Target, nitrile hydratase from Hyphomicrobiales: MNTANLQLEGVLLALAALTDLLKRKGLVSREEVASALAQAEQAAVEDHRRPPDLSVANHEAMVFPIRLLKLANAREDGEPQTFSALATAVGQSKPAR

Starting minibinder: SVEEVKMFIKIFKAIRKLLKRMKKDAGDGDKKLVAAAESIIYFVERIIKLLKKRLEIEKAEAAANN

Here is the predicted structure of the unmutated complex.
Amino acid sequence: MNTANLQLEGVLLALAALTDLLKRKGLVSREEVASALAQAEQAAVEDHRRPPDLSVANHEAMVFPIRLLKLANAREDGEPQTFSALATAVGQSKPAR
Amino acid sequence: SVEEVKMFIKIFKAIRKLLKRMKKDAGDGDKKLVAAAESIIYFVERIIKLLKKRLEIEKAEAAANN
């Protein structure tokens, strides 16, 4: 168990909750959040060559948080969102997107 | 409101700072964590940009009401 991985997990959950709160308050739309996630994924994918030891596993680690947040953004209000549930959904959705 | 949007911008900037610190602390010792943090930073930066646009709208609306 790595403490930094637990911190990253907490950050992802916080971002999902904060983004949902922004949508509920009308400060951003679901479409704006989806566009931001798509742009972040594109930037991450195109930037994957800069580390000299970038591997397939590192690339998958790079896109996983974005895909997790994409699923959180697509979920309806009021549905519980645990990290385990979102991670399982990412694994089932195939990361080709 | 102006103050509400400013509060959210501060929150997302703090999260970005935390992520950058996590990257620095991990260094070359955990390349998967660095990669994950970098992608999250891209998203957070896009959200900050959206909120800055919202802030200008809120400021303009507040000025029109005064």

The site is a mostly helical surface. The binder's first helix lies along target residues Gln7 to Leu27, while its second reaches target residues including Val33, Asp47, Met62 and Pro65. All structures and binding effects here are computed, not measured. Each variant is compared with the reference, the best design so far, which is initially the starting minibinder.

## Variant 1

What follows from changing binder Lys31 to Arg? Computed binding stays about level. In the second helix, Lys31 forms a salt bridge with target Asp53, whereas Arg only grazes Asn58, so that bridge seems dispensable. The reference stands.

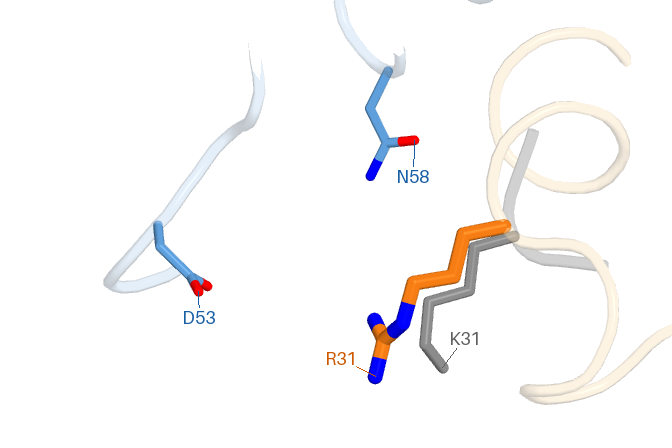
Lys31 to Arg near target Asp53 and Asn58, with the old side chain gray, the new one orange and target residues blue. Throughout, dashed lines are the polar contacts of just the one model drawn; the text goes by what most predictions agree on, which may be fewer bonds.

## Variant 2

How do binder Glu4 to Tyr and Ser39 to Trp fare together? Computed binding goes down, and both are dropped. Position 4, in the first helix, loses its salt bridge with target Lys25. In the second helix, Trp39 reaches target Glu41 and Ala44 but gives up serine's hydrogen bond to the Met62 backbone. Either substitution could be responsible.

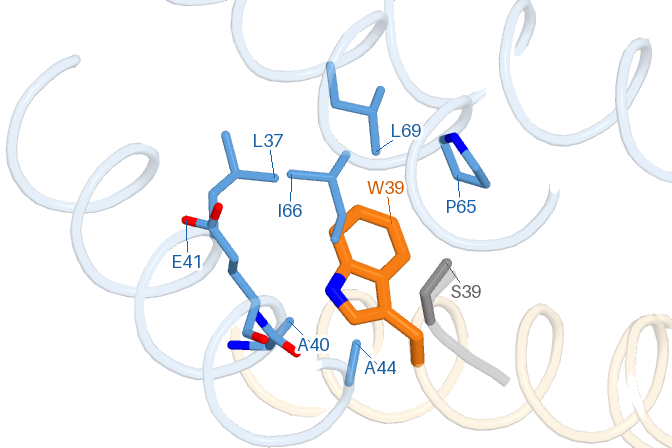
Ser39 to Trp, with target Glu41, Ala44 and Ile66.

## Variant 3

What about binder Ala36 to Ser with Tyr42 to Asp? Computed binding hardly moves, and neither is kept. Ser36 trades contact with target Pro65 for a hydrogen bond to the Ala61 backbone. Asp42 retains target Ala40 but loses Ala43, Ala44 and the hydrogen bond to Asp47. A gain may be masking a loss.

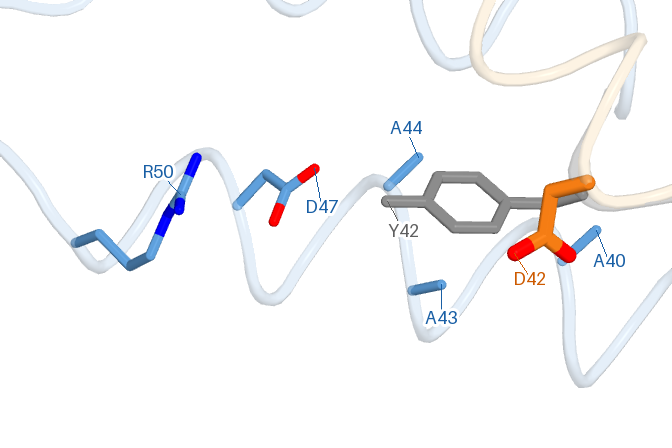
Tyr42 to Asp, with target Ala40, Ala43, Ala44 and Asp47.

## Variant 4

What happens when binder Ala35 becomes Leu? Computed binding goes up, making this the reference. From the second helix, alanine touches only target Met62, while leucine also reaches His48, Leu54 and Asn58. The larger nonpolar side chain probably fills space that alanine leaves empty.

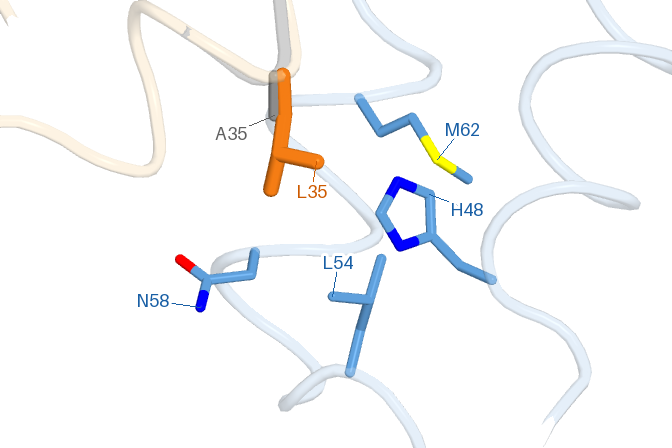
Ala35 to Leu, with target His48, Leu54, Asn58 and Met62.

## Variant 5

What is the effect of binder Leu35 to Asn plus Phe43 to His? Down goes computed binding, so the reference stays. Asn35 holds only target Met62, and His43 keeps Ala36, Leu37 and Leu69 but loses Thr19 and Val33. Both substitutions plausibly weaken nonpolar packing, though their shares cannot be separated.

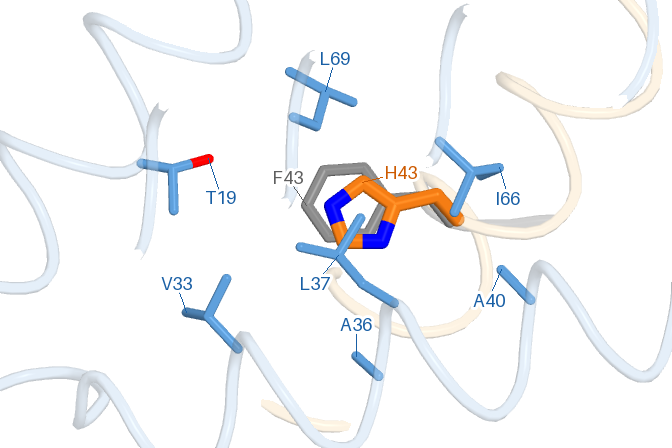
Phe43 to His, with target Thr19, Val33, Ala36, Leu37 and Leu69.

## Variant 6

How does binder Leu19 to Gln compare? Computed binding is much the same, and Leu19 stays. This first-helix leucine rests against target Val11, whereas glutamine just brushes Leu8 and Val11. The original contact apparently contributes little.

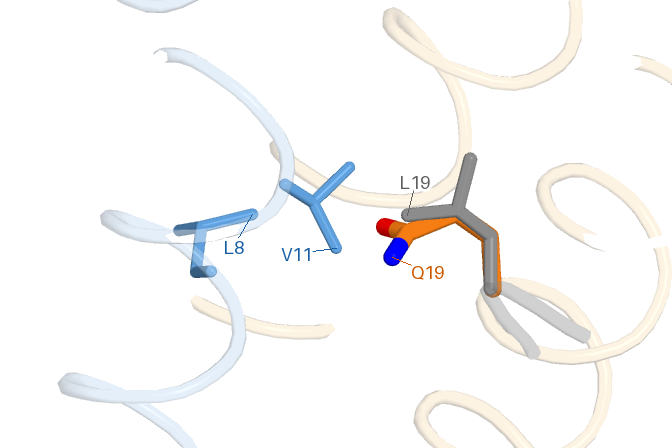
Leu19 to Gln, with target Leu8 and Val11.

## Variant 7

What comes of binder Ile40 to Val with Glu58 to Ile? Computed binding holds steady, leaving the reference in place. The shorter Val40 loses target Leu8 but keeps Leu12 and Pro65, which may suffice. Position 58, late in the second helix, makes no lasting target contact either way.

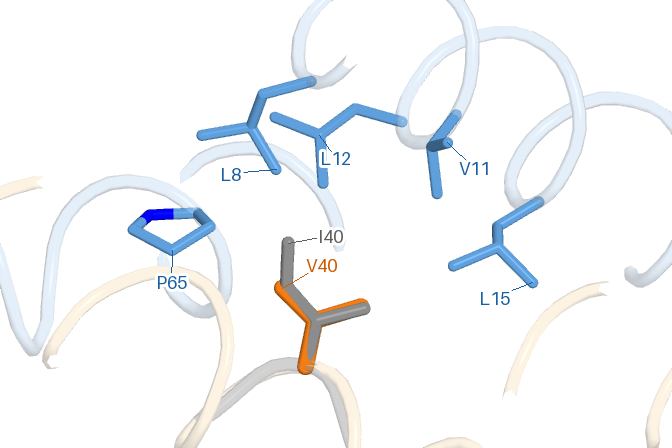
Ile40 to Val, with target Leu8, Leu12 and Pro65.

## Variant 8

What does binder Ser39 to Glu do? Computed binding goes down, and serine stays. Glutamate gains a salt bridge with target Arg50 but loses the hydrogen bond to the Met62 backbone. Nearby, binder Leu35 loses target His48, and binder Tyr42 its hydrogen bond to Asp47. Together with the Trp39 variant, this suggests the position suits a small hydrogen-bond donor.

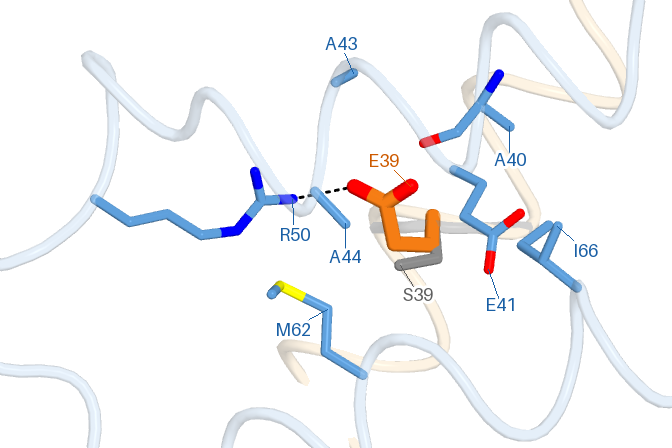
Ser39 to Glu, with target Ala44, Arg50, Met62 and Ile66.

## Variant 9

Where do binder Met22 to Leu and Leu51 to Trp lead? They send computed binding down and are discarded. Binder Leu22 keeps target Gln7 but loses Leu8. Trp51 retains target Leu22 and adds a hydrogen bond to the Leu27 backbone, yet binder Val5 and Ile11 lose target Leu27 and Leu18, respectively. The first helix may be shifting, though neither substitution is tested alone.

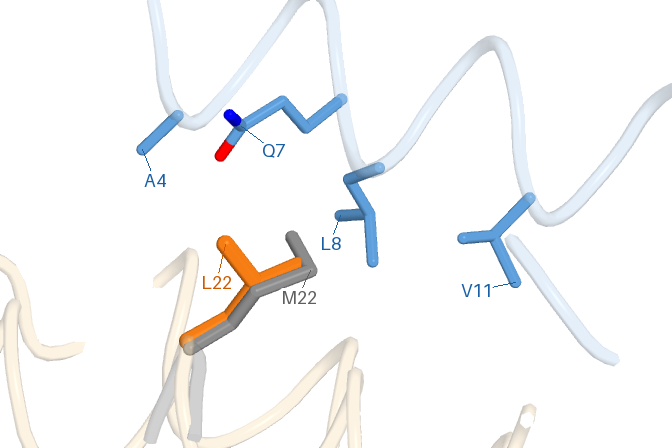
Met22 to Leu, with target Gln7 and Leu8.

## Variant 10

How do binder Phe8 to Tyr and Phe43 to Lys perform? Computed binding goes down sharply, and both are rejected. No reliable bound arrangement emerges, so the new contacts are unknown. In the reference, Phe8 lies against target Leu21, Leu22, Lys25 and Leu27, and Phe43 sits among Val33, Leu37 and Leu69. Burying lysine's charge there would likely be costly, but Tyr8 may contribute too.

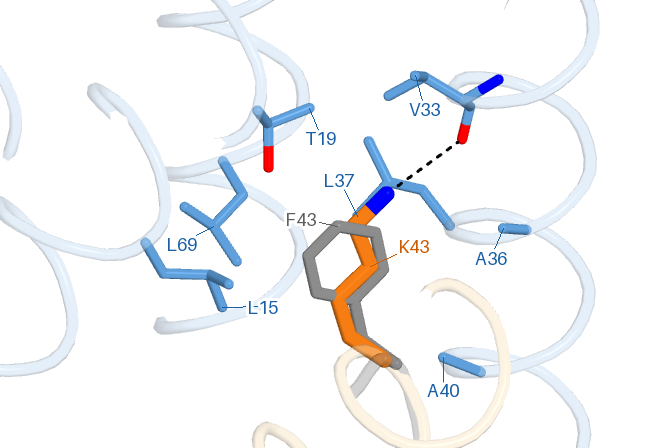
Phe43 to Lys, with target Val33, Ala36, Leu37 and Leu69.

## Variant 11

What results from binder Phe12 to Tyr with Glu58 to Arg? Computed binding is essentially unchanged, as is the reference. Tyr12, in the first helix, preserves the ring's contacts with target Leu15, Leu18 and Leu22 and adds hydrogen bonds to Thr19. These may only repay the cost of removing the hydroxyl from water. Arg58 merely skims target Lys25 and Leu27.

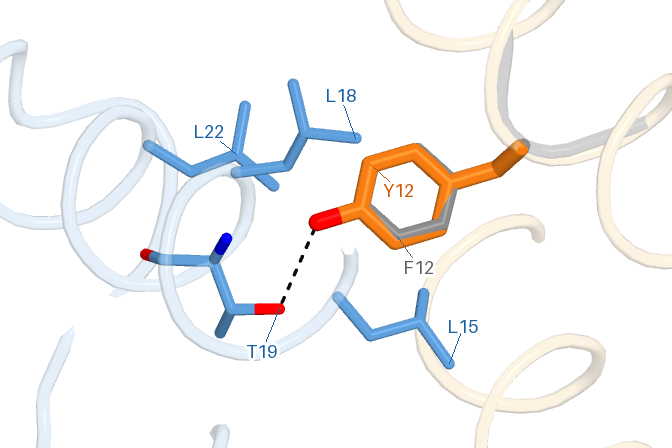
Phe12 to Tyr, with target Leu15, Leu18, Thr19 and Leu22.

## Variant 12

What about binder Leu18 to Phe alongside Tyr42 to Lys? Computed binding goes up, and both enter the reference. In the first helix, leucine hardly reaches target Val11, while Phe18 settles against Gln7 and Val11. Lys42 keeps target Ala40, Ala43 and Ala44 and replaces the hydrogen bond to Asp47 with a salt bridge. Fuller packing, charge pairing or both could explain the gain.

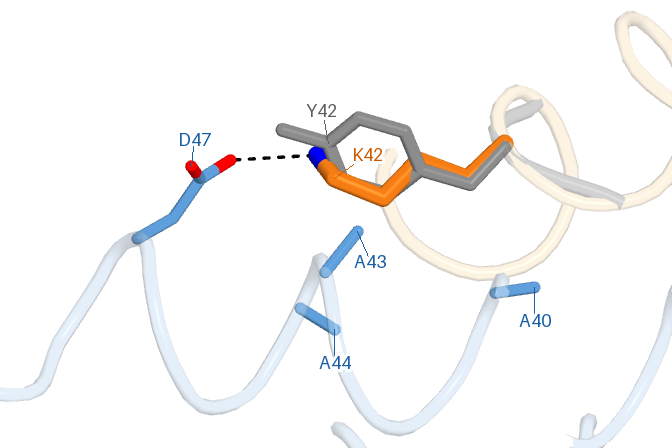
Tyr42 to Lys, with target Ala40, Ala43, Ala44 and Asp47.

## Variant 13

What follows from binder Ile47 to Met and Arg54 to Gln? Computed binding shows no clear change, and neither is adopted. Met47 meets target Val33, where isoleucine only grazes Leu22 and Ala36. Gln54, like arginine, leans on target Leu27. Both second-helix positions appear tolerant of these replacements.

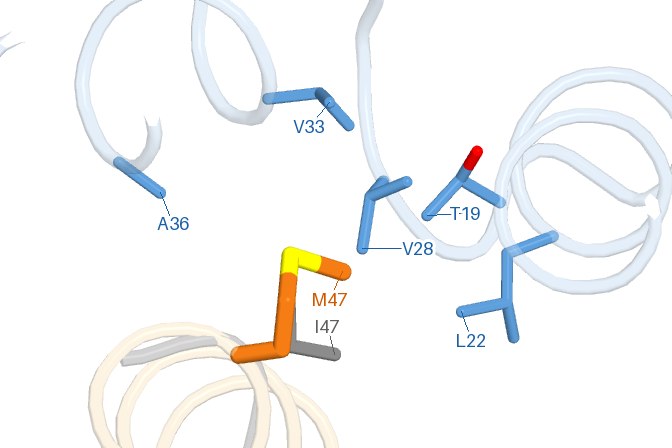
Ile47 to Met, with target Leu22, Val33 and Ala36.

## Variant 14

How does binder Glu58 to Arg behave alone? Computed binding stays level, so glutamate remains. Either side chain just brushes target Leu27, which probably explains why reversing the charge matters so little.

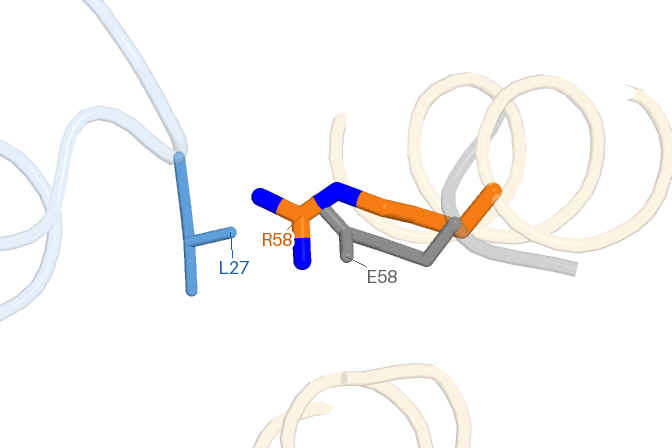
Glu58 to Arg, with target Leu27.

## Variant 15

What happens when binder Arg46 becomes Glu? There is little difference in computed binding, and the reference stands. This second-helix position keeps target Ala36 and Gln39 and loses Ala40. Neither side chain forms a salt bridge with the target, so charge seems unimportant here.

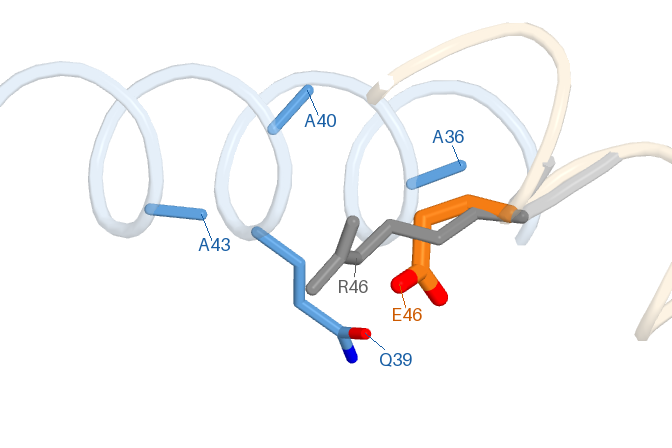
Arg46 to Glu, with target Ala36, Gln39 and Ala40.

## Variant 16

What does binder Arg46 to Tyr do? Computed binding remains about the same, and arginine is retained. Tyrosine covers the same target residues, Ala36, Gln39 and Ala40, so its ring seems to add little.

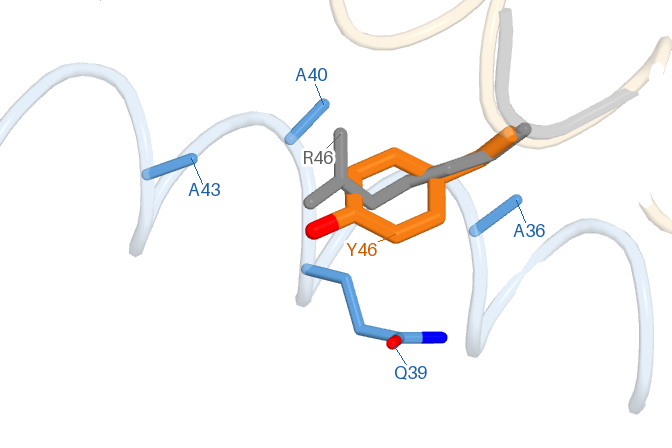
Arg46 to Tyr, with target Ala36, Gln39 and Ala40.

## What the target wants

The best design is variant 12, which carries Leu18 to Phe, Ala35 to Leu and Tyr42 to Lys. Its interface is confidently modelled, and its computed binding is up from the start.

Final sequence: SVEEVKMFIKIFKAIRKFLKRMKKDAGDGDKKLVLAAESIIKFVERIIKLLKKRLEIEKAEAAANN

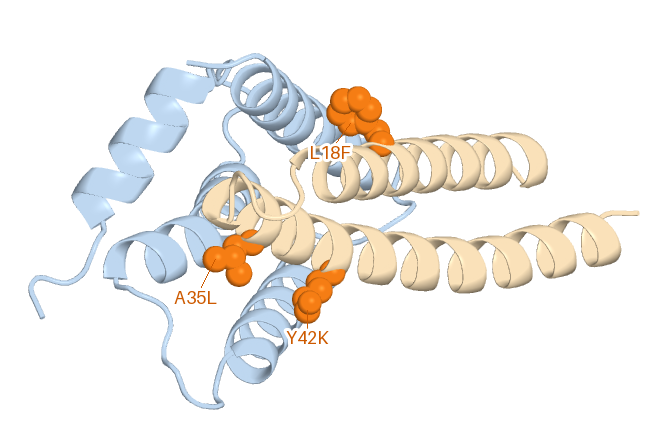
The final complex, with the target pale blue, the binder pale orange and side chains that differ from the start as orange spheres.

The predictions favor a largely nonpolar interface. Binder Phe8 and Phe12 cover the target's leucine-rich stretch from Leu15 to Leu27, Ile40 meets Leu12 and Pro65, and Phe43 sits among Val33, Leu37 and Leu69. The clearest single gain comes from leucine at binder position 35, reaching toward target His48 and Leu54. An aromatic ring at 18 beside target Val11 and a positive charge at 42 beside Asp47 are favored as a pair.

Binder position 39 appears to need a small side chain that hydrogen-bonds to the target's Met62 backbone, whereas 19, 31, 46 and 58 tolerate the replacements tried. The predictions argue against glutamate at 39 and, less firmly because other substitutions accompany them, against Trp39, Asn35, His43, Lys43 and the pairing of Leu22 with Trp51. An added salt bridge or hydrogen bond is no guarantee of better computed binding, especially when neighboring contacts are lost.